The target is a PaaI family thioesterase from Clostridia, and the patch an antibody must cover on it is awkwardly mixed. Acidic side chains (Glu26, Asp97, Glu109, Asp117) sit among basic ones (Arg95, Lys98, Arg122), with greasy or aromatic spots such as Tyr31 and Ile119 between them. A binder therefore has to answer charge with opposite charge while still burying enough nonpolar surface. Enzymes of this family generally cleave thioesters. All structures and all changes in binding described here were computed, not measured.

Target sequence: MYIDEIKKRFADDLFATQSAGIVPVEAGEGYAVCRLEINQSHRNAMGGLMGGVVFTLCDFAFAIASNGLDKPYTMTLSSSISFLSQPKGKIVTARADKIKEGRHASFYEVTVTDEFDNIIARALFNGYRISGEEKQG

Starting antibody Fv, VH then VL: VH: EVQLVESGGGLVQPGGSLRLSCAASGFTFSDYGMVWVRQAPGKGLEWVAFIRSSGGTTYYADTMKGRFTISRDNSKNTLYLQMNSLRAEDTAVYYCTRPGLTSLLFAVWGQGTLVTVSS VL: DIQMTQSPSSLSASVGDRVTITCSASSSIFVVYWYQQKPGKSPKPWIYRTSNLVSGVPSRFSGSGSGTDFTLTISSLQPEDFATYYCQHSDLSSSTFGQGTKVEIK

In silico complex, binder last:
């Protein structure tokens, strides 16, 4: 599984990939890493990085980590995000990690840092896994 | 300055037990997952175990499963490795190492502590 | 689990030589990490995500590859580059190192 195939599969997530400019940089079994170079369109009138952009970065990383290139389909059911600081750098990176997968439920943790390792946000994502197990409900 | 310092190594007989410690300083220990890696004399690096920042999730190499327990005390900024039922092939330098917050790179390493298992 | 096999296990080279170390995975993986280790010292992070140099690593080092085959290249070997190099694959639940490649003075 190559990062170029990940980019191709998720290219039609246009809000993440084109509007925000989020780029996947790594993926594997139960994790993904995505990066965003901050520009003016991401900032509010006071110059702060908008929380919605940070959430979109987390949600995109979760989507790649939970869906990958293999067939288990997972959709977001709920998320809780804590915005912990504004970045001091120009680049924010999100890493989504699987905490647990049941037959249908999936649980992921997402951490966002800038290039100086300041923690920008932490999030929890709950997903619904659609696979062969759906026959059991 | 970010530092990891291992301790608790030494000579132990086969079947014995030993507890390694790794003291962390210069960073917020409770934010990071932690790893033990070992290296037998003249041999390569071998991953041993991983523990998440909260201590709630652990993973082990198959060869250590059941004999070794990774743990942490975030209030003391300390990582532990409890080693039981030690064998001669467990003789190695044991390193603690810290992955990144968003990277899988093992970015920070301690100096290591030597464990020797022999009669 | 993914197994990582490095080739060669050791090599002898002269200062100025171009050196290439290979790392083969037992099945397709996304990225590798590389570490440098000198005798009596802890490993140092060297290359992350296949091709990105860790800060402070000289530009004569490069990494490349995809699928099962990855390389570390030194374009013009320097005296400080004589060391053992390890490739690594990690995922959420496990990590595997290659057996190492020792680069020695000829």
């Amino acid at each position: 599984m190559y990062i170029d195939e990940i980019k191709k599969r998720f290219a039609d997530d246009l809000f993440a990939t084109q509007s925000a400019g989020i780029v996947p940089v790594e993926a594997g079994e139960g994790y993904a890493v995505c990066r965003l170079e901050i520009n003016q369109s991401h900032r509010n009138a006071m110059g702060g990085l908008m929380g919605g952009v940070v959430f979109t970065l987390c949600d995109f990383a979760f989507a790649i980590a939970s869906n990958g290139l293999d067939k288990p389909y997972t959709m977001t059911l709920s998320s809780s995000i804590s915005f912990l600081s504004q970045p001091k750098g120009k680049i924010v990176t999100a890493r989504a990690d699987k905490i647990k997968e049941g037959r249908h439920a999936s649980f992921y943790e997402v951490t966002v840092t800038d290039e100086f390792d300041n923690i920008i946000a932490r999030a929890l994502f709950n997903g619904y896994r659609i696979s062969g197990e759906e026959k059991q409900g | 300055e970010v530092q990891l310092v291992e301790s608790g190594g030494g000579l132990v007989q086969p079947g014995g037990s030993l507890r390694l410690s790794c003291a962390a300083s210069g960073f917020t220990f409770s934010d990071y997952g932690m790893v033990w890696v070992r290296q037998a004399p003249g041999k390569g690096l071998e991953w041993v175990a991983f523990i998440r920042s909260s201590g709630g999730t652990t993973y082990y190499a198959d060869t250590m499963k059941g004999r070794f327990t990774i743990s942490r005390d975030n209030s003391k900024n300390t990582l532990y490795l409890q080693m039981n039922s030690l064998r001669a092939e467990d003789t190695a330098v044991y390193y603690c190492t810290r992955p990144g917050l968003t990277s899988l790179l093992f970015a920070v390493w301690g100096q290591g502590t030597l464990v020797t298992v022999s009669s | 689990d993914i197994q990582m096999t490095q080739s060669p296990s050791s090599l002898s080279a002269s200062v100025g030589d171009r050196v290439t170390i290979t790392c083969s995975a037992s099945s397709s993986i996304f990225v590798v990490y590389w570490y440098q280790q000198k005798p009596g010292k802890s490993p140092k992070p060297w290359i992350y995500r296949t091709s990105n140099l860790v800060s402070g690593v000289p530009s004569r080092f490069s990494g490349s590859g995809s699928g099962t085959d990855f390389t570390l290249t030194i374009s013009s070997l320097q005296p400080e580059d004589f060391a053992t190099y390890y490739c690594q694959h990690s995922d959420l639940s496990s990590s595997t190192f290659g057996q190492g490649t020792k680069v020695e003075i000829k």

Residue numbers run sequentially along each chain as shown, not by an antibody numbering scheme.

The first mutant carried VL Tyr33→Ser, in CDR-L1. Tyr33 hydrogen-bonded to the target's Glu26. The mutant was a far poorer predicted binder than the starting design, which remained the running best. Ser33 kept no lasting contact with the target, probably because its side chain is too short to replace tyrosine's reach.

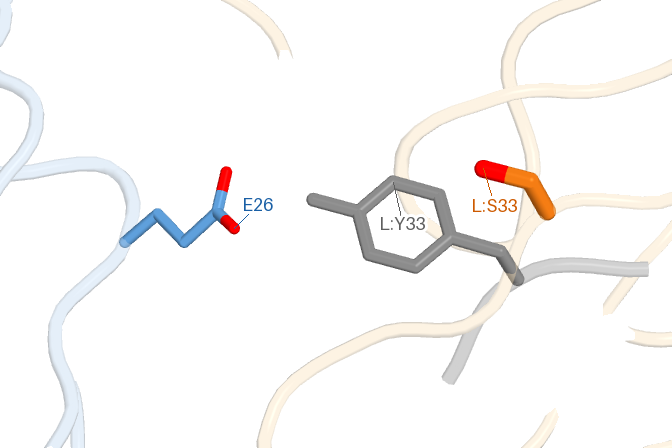
Close-up of VL Tyr33→Ser beside the target's Glu26, with the old side chain gray, the new one orange and the target residue blue. Here and below, any dashes link polar atoms that lie close in one sampled model; only those that persist from model to model count as bonds in the text.

Next came VH Arg52→Pro, in CDR-H2. Arg52 formed a salt bridge with target Glu109 and its side chain hydrogen-bonded to the backbone of target Lys98. In the prediction this mutant came out behind, and the starting design stood. Pro52 made no stable contact, and VL Leu92 lost its packing on Lys98, although VH Tyr32 picked up a hydrogen bond to target Asp117. The likeliest cost was the lost positive charge opposite Glu109.

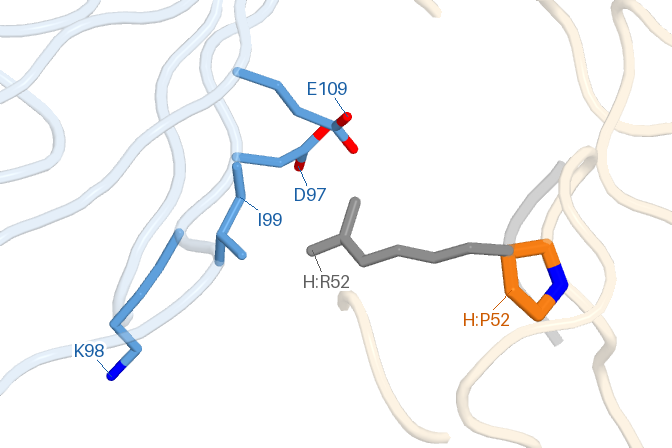
Close-up of VH Arg52→Pro with the target's Asp97, Lys98, Ile99 and Glu109.

The third mutant paired two CDR-L1 mutations, VL Ile29→Leu and VL Phe30→Leu. Ile29 only grazed target Met1, whereas Phe30 packed on Met1, Tyr2 and Ala27. Prediction put the pair far behind the running best, so neither was kept. The model could not place the mutant reliably, so there are no contacts to explain the drop, and the two mutations cannot be told apart.

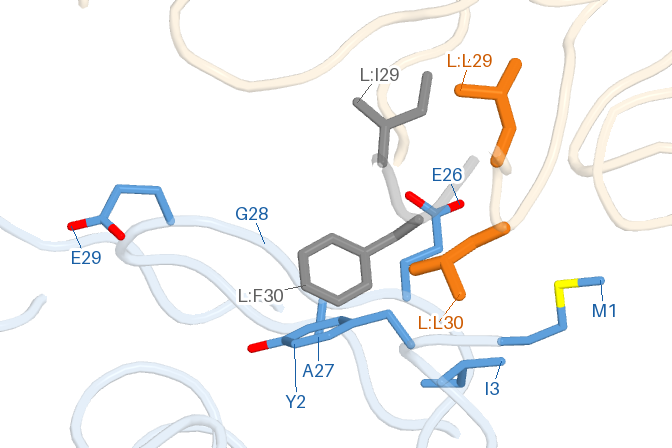
Close-up of VL Ile29→Leu and Phe30→Leu near the target's Met1, Tyr2, Ile3, Glu26, Ala27, Gly28 and Glu29.

VH Ser53→Tyr, in CDR-H2, followed. Ser53 had no lasting contact with the target. This mutant was a better predicted binder and became the running best, carrying Tyr53 forward. The new side chain hydrogen-bonded to target Glu109 and packed on both Glu109 and Arg122. Nearby, VH Arg52 gained a salt bridge with Asp97 and packing on Ile99, and VH Leu101 reached Asp117, while VH Asp31 gave up its salt bridge with Arg122. Tyrosine probably helped by being both large and polar, which suits a charged surface.

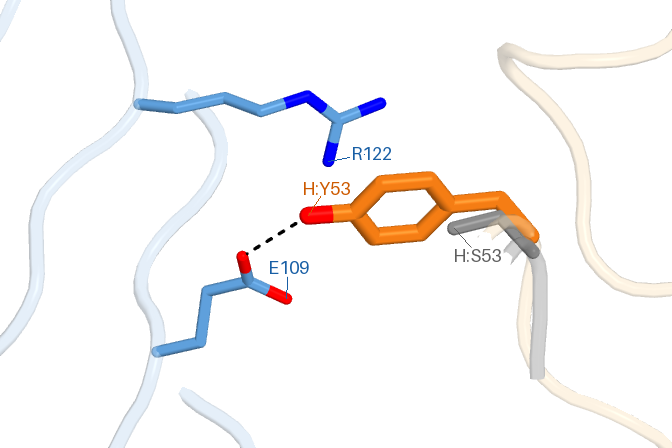
Close-up of VH Ser53→Tyr with the target's Glu109 and Arg122.

VH Leu101→Met then altered the tip of CDR-H3, where Leu101 packed on target Thr113, Asp117 and Ile119. The mutant came out behind in the prediction and was dropped. Met101 touched the same three residues, though VH Asp31 lost its packing on Ile119. Those contacts hardly account for the result; methionine's greater flexibility may have played a part.

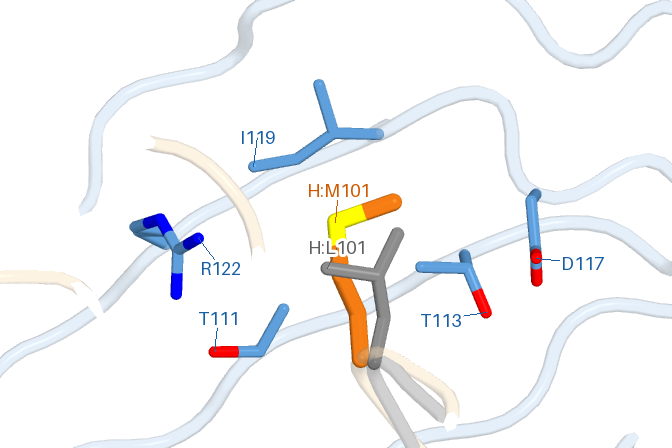
Close-up of VH Leu101→Met with the target's Thr111, Thr113, Asp117, Ile119 and Arg122.

Another mutant combined VH Tyr53→Leu with VH Ser103→Ile. Tyr53 held Glu109 and Arg122 as described, and Ser103, in CDR-H3, hydrogen-bonded through its backbone to target Arg95. Predicted binding was far poorer, and the running best was unchanged. Leu53 merely brushed Arg122, Ile103 had no stable contact, and VH Arg52 lost its packing on Ile99. Leucine cannot hydrogen-bond to Glu109, a plausible part of the loss, but the share owed to Ile103 is unknown.

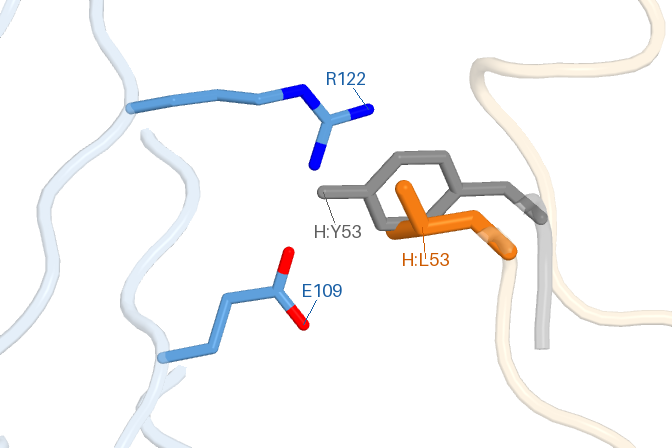
Close-up of VH Tyr53→Leu with the target's Glu109 and Arg122.

Three loops changed together in the next mutant: VH Gly100→Gln in CDR-H3, VL Ser28→Trp in CDR-L1 and VL Asp91→Tyr in CDR-L3. Gly100 skimmed target Arg95, Ser28 hydrogen-bonded to target Tyr2, and Asp91 packed against target Tyr31. The combination fell far behind in the prediction and went no further. Its placement on the target was too uncertain to read any contacts. Two bulky aromatics may simply have been hard to fit, but nothing here shows which mutation did the harm.

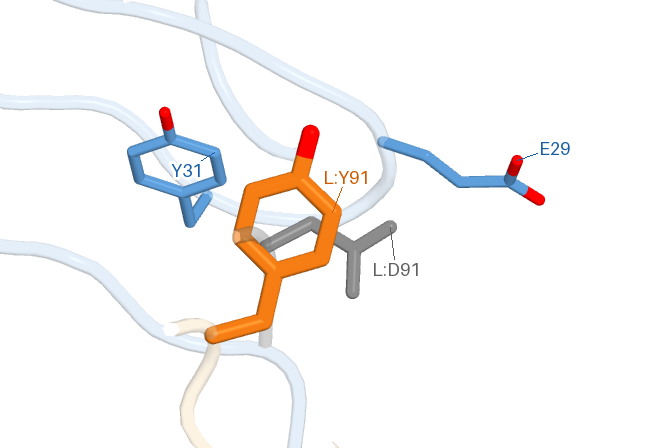
Close-up of VL Asp91→Tyr with the target's Glu29 and Tyr31.

Then came VH Arg52→Gly, VL Phe30→Trp and VL Asp91→Glu. In the running best, Arg52 bridged Asp97 and Glu109 and packed on Ile99; Phe30 lay across target residues from Met1 to Ile6 and on Glu26 and Ala27; Asp91 packed on Tyr31. This mutant was predicted to bind about as well as the running best, which was retained. Gly52 lost every lasting contact, while Trp30 spread over Lys7, Pro24 and Val25 as well and its side chain hydrogen-bonded to the backbone of Ala27. Glu91 still packed on Tyr31. Gains at Trp30 may have offset losses at Gly52, though the mutations were never separated.

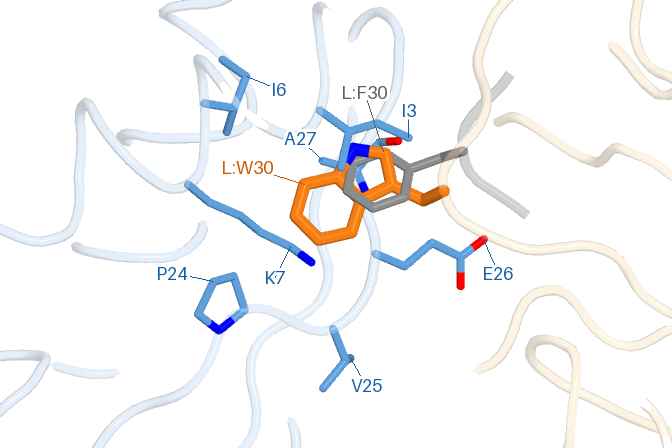
Close-up of VL Phe30→Trp with the target's Ile3, Ile6, Lys7, Pro24, Val25, Glu26 and Ala27.

VH Tyr53→Phe was tried with VL Arg49→Tyr, in CDR-L2, and VL Ser90→Asn, in CDR-L3. Tyr53 kept its contacts with Glu109 and Arg122, Arg49 formed a salt bridge with target Glu26 and packed on Val25, and Ser90 just reached Tyr31. The mutant was a far poorer predicted binder, so all three were discarded. No trustworthy placement came out of the model. Losing the positive charge opposite Glu26 is one reasonable suspect among the three changes.

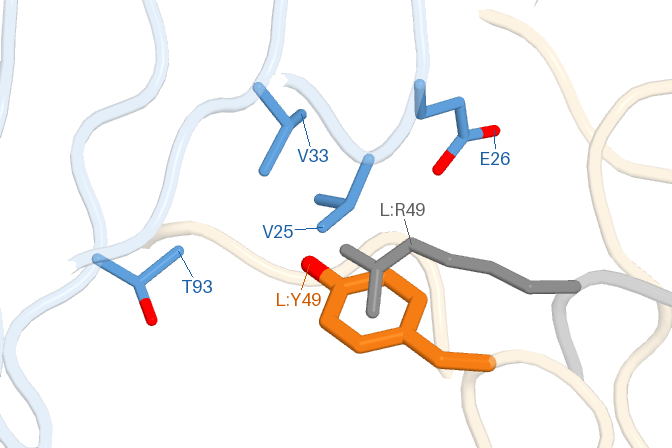
Close-up of VL Arg49→Tyr with the target's Val25, Glu26, Val33 and Thr93.

VH Leu101→Pro revisited the CDR-H3 position that packed on Thr113, Asp117 and Ile119. It came out far behind in the prediction, and Leu101 stayed. The mutant had no dependable pose, so its contacts cannot be read. Proline's rigidity may have disturbed the loop.

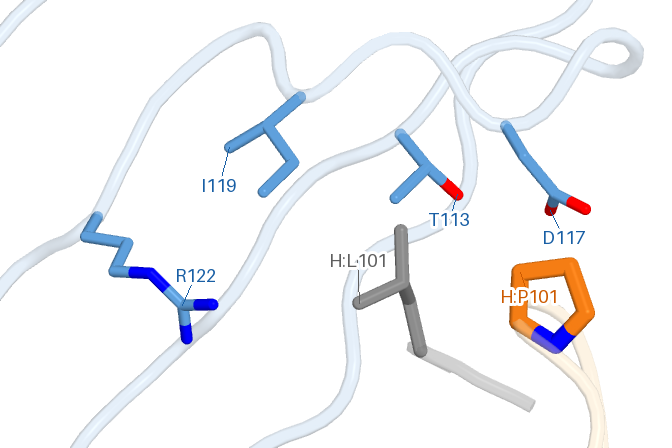
Close-up of VH Leu101→Pro, laid onto the earlier design's pose, with the target's Thr113, Asp117, Ile119 and Arg122.

The next mutant joined VH Asp31→Tyr, in CDR-H1, to VH Ser103→Ala. Asp31 packed on target Ile119 and hydrogen-bonded through its backbone to Arg122; Ser103 made its backbone hydrogen bond to Arg95. Prediction ranked the mutant behind the running best, which held. Tyr31 kept both of the contacts Asp31 had made, while Ala103 only skirted Arg95. Removing a negative charge near Arg122 may have hurt, but the pair leaves that unsettled.

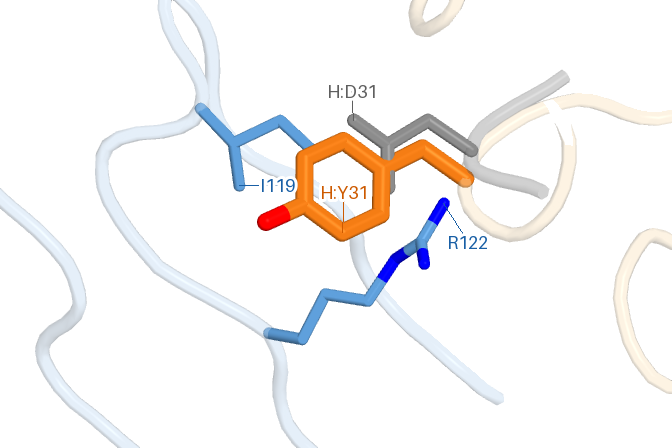
Close-up of VH Asp31→Tyr with the target's Ile119 and Arg122.

VH Ser103→Asn was then combined with VL Asp91→Gly. Ser103 still had its backbone hydrogen bond to Arg95, and Asp91 its packing on Tyr31. This mutant came out ahead in the prediction and became the running best, with Asn103 and Gly91 joining Tyr53. Yet both new residues touched the target less than the old ones had, so the contacts do not explain the gain, nor do they show which mutation brought it.

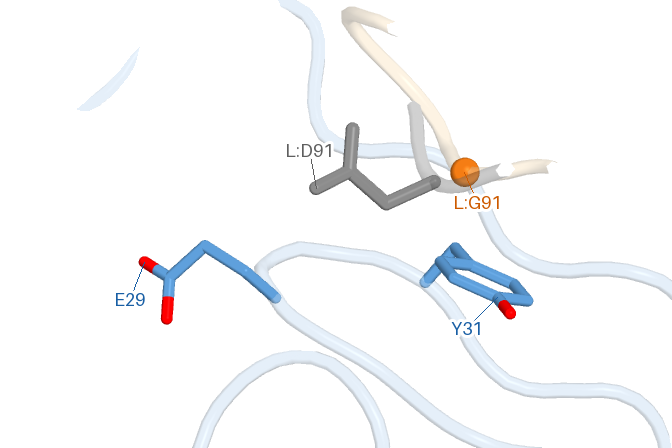
Close-up of VL Asp91→Gly with the target's Glu29 and Tyr31.

VH Tyr53→Thr came next, by itself. Tyr53 hydrogen-bonded to Glu109 and packed on it and on Arg122. The mutant was a poorer predicted binder and was set aside. Thr53 had no lasting contact, VH Arg52 lost Ile99 and VH Leu101 lost Asp117, though VH Asp31 regained its salt bridge with Arg122. Threonine is polar but small, so it probably could not cover the surface that tyrosine had.

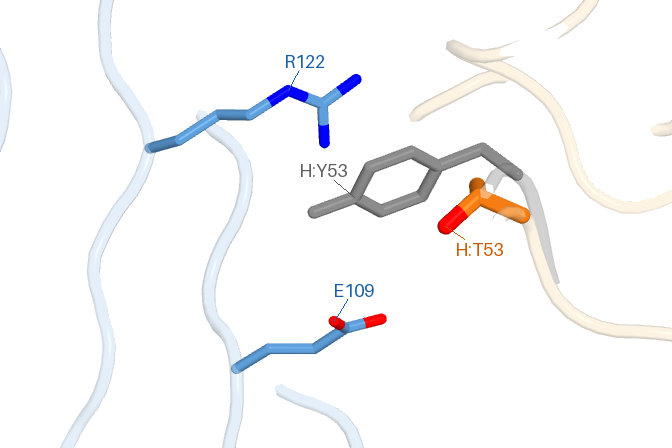
Close-up of VH Tyr53→Thr with the target's Glu109 and Arg122.

Three mutations followed together: VH Gly33→Ser in CDR-H1, VH Gly55→Lys in CDR-H2 and VL Phe30→Asp in CDR-L1. Neither glycine had a stable contact, while Phe30 packed on Tyr2, Ile3, Ile6, Glu26 and Ala27. The mutant was a better predicted binder and became the running best, with all three mutations retained. Asp30 packed on Ile3 and its side chain hydrogen-bonded to the backbones of Ile3 and Ala27; Ser33 and Lys55 still had no lasting contact. Elsewhere, VH Asp31 recovered its salt bridge with Arg122 and VH Ser54 hydrogen-bonded to Glu109, while some packing on Glu109 and Tyr31 was lost. A polar side chain able to satisfy exposed backbone may have helped at position 30, but the credit cannot be divided.

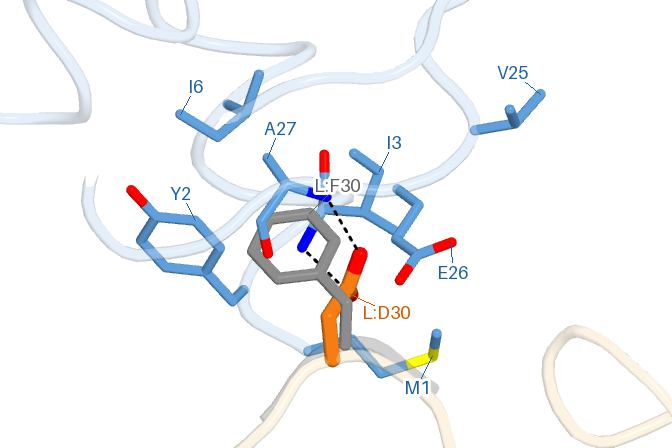
Close-up of VL Phe30→Asp with the target's Met1, Tyr2, Ile3, Ile6, Val25, Glu26 and Ala27.

VH Arg52→Tyr was paired with VL Leu92→Arg, in CDR-L3. Arg52 bridged Asp97 and Glu109 and packed on Asp97 and Ile99, despite lying near the like-charged Arg95. Leu92 packed on Gly30, Asp97 and Lys98. Predicted binding was far poorer, and the running best survived. Tyr52 barely met the two acids. Arg92 gained a salt bridge with Asp97 and a side-chain hydrogen bond to the backbone of Lys98, which evidently did not make up for what the pair lost.

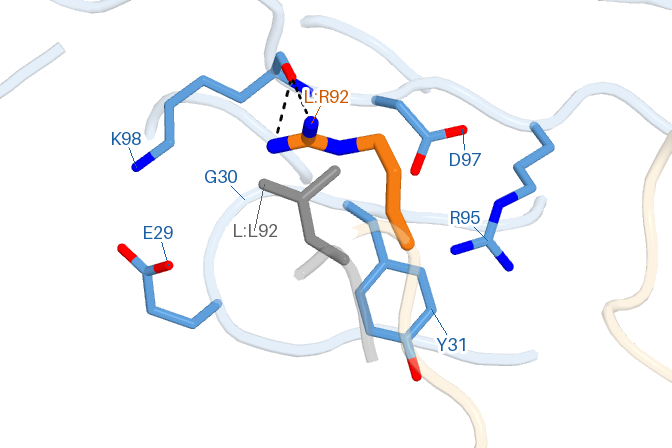
Close-up of VL Leu92→Arg with the target's Glu29, Gly30, Tyr31, Arg95, Asp97 and Lys98.

The last mutant combined VH Tyr53→Leu, VH Gly100→Ser and VL Tyr33→Gly. Tyr53 now hydrogen-bonded to Glu109 and Thr111 and packed on Arg122, Gly100 lightly touched Arg95, and VL Tyr33 hydrogen-bonded to Glu26. It came out far behind in the prediction, and nothing was carried forward. The pose was too doubtful to interpret, but two tyrosines that hydrogen-bonded to acids had gone at once, which probably mattered.

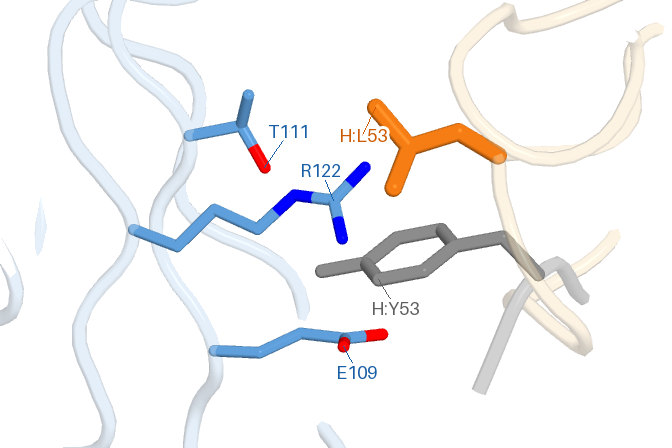
Close-up of VH Tyr53→Leu with the target's Glu109, Thr111 and Arg122.

The overall best was therefore the mutant with VH Gly33→Ser, Ser53→Tyr, Gly55→Lys and Ser103→Asn, and VL Phe30→Asp and Asp91→Gly. It was a far better predicted binder than the starting design.

Final design, VH then VL: VH: EVQLVESGGGLVQPGGSLRLSCAASGFTFSDYSMVWVRQAPGKGLEWVAFIRYSKGTTYYADTMKGRFTISRDNSKNTLYLQMNSLRAEDTAVYYCTRPGLTNLLFAVWGQGTLVTVSS VL: DIQMTQSPSSLSASVGDRVTITCSASSSIDVVYWYQQKPGKSPKPWIYRTSNLVSGVPSRFSGSGSGTDFTLTISSLQPEDFATYYCQHSGLSSSTFGQGTKVEIK

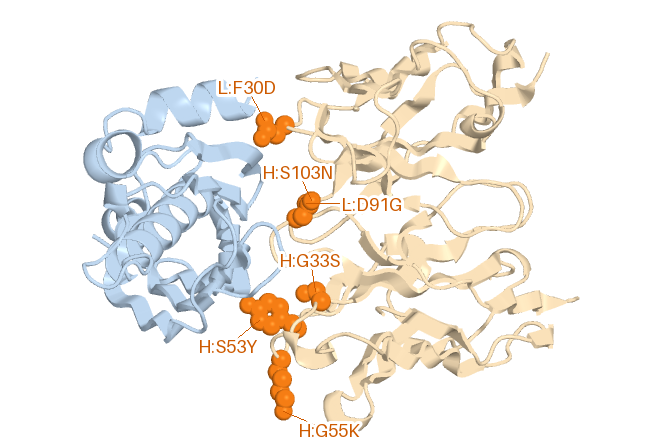
The whole final complex, with the target pale blue, the binder pale orange and the side chains that differ from the start shown as orange spheres.

What the predictions favor is a binder that meets this target's acids with well-placed polar and basic groups. The clearest position is VH 53, which wants a large, polar aromatic: tyrosine gained on its own, threonine lost on its own, and leucine and phenylalanine fared badly in company. VL 33 also wants tyrosine, facing Glu26, since serine alone was very costly. VH 101 wants leucine, and both methionine and, more severely, proline were worse.

Other lessons are softer. Arginine at VH 52 suits Asp97 and Glu109, and proline there was worse, but glycine passed without net loss alongside other mutations. Arginine at VL 49 and aspartate at VH 31 pair sensibly with Glu26 and Arg122, though their replacements were tested only in combinations. At VL 30, aspartate arrived with a gain, tryptophan with no change and leucine with a large loss, always in company. Asparagine at VH 103 and glycine at VL 91 came together with a gain the contacts leave unexplained. The changes to avoid are small or purely aliphatic side chains at VH 53, the loss of tyrosine at VL 33, and proline at VH 52 or VH 101.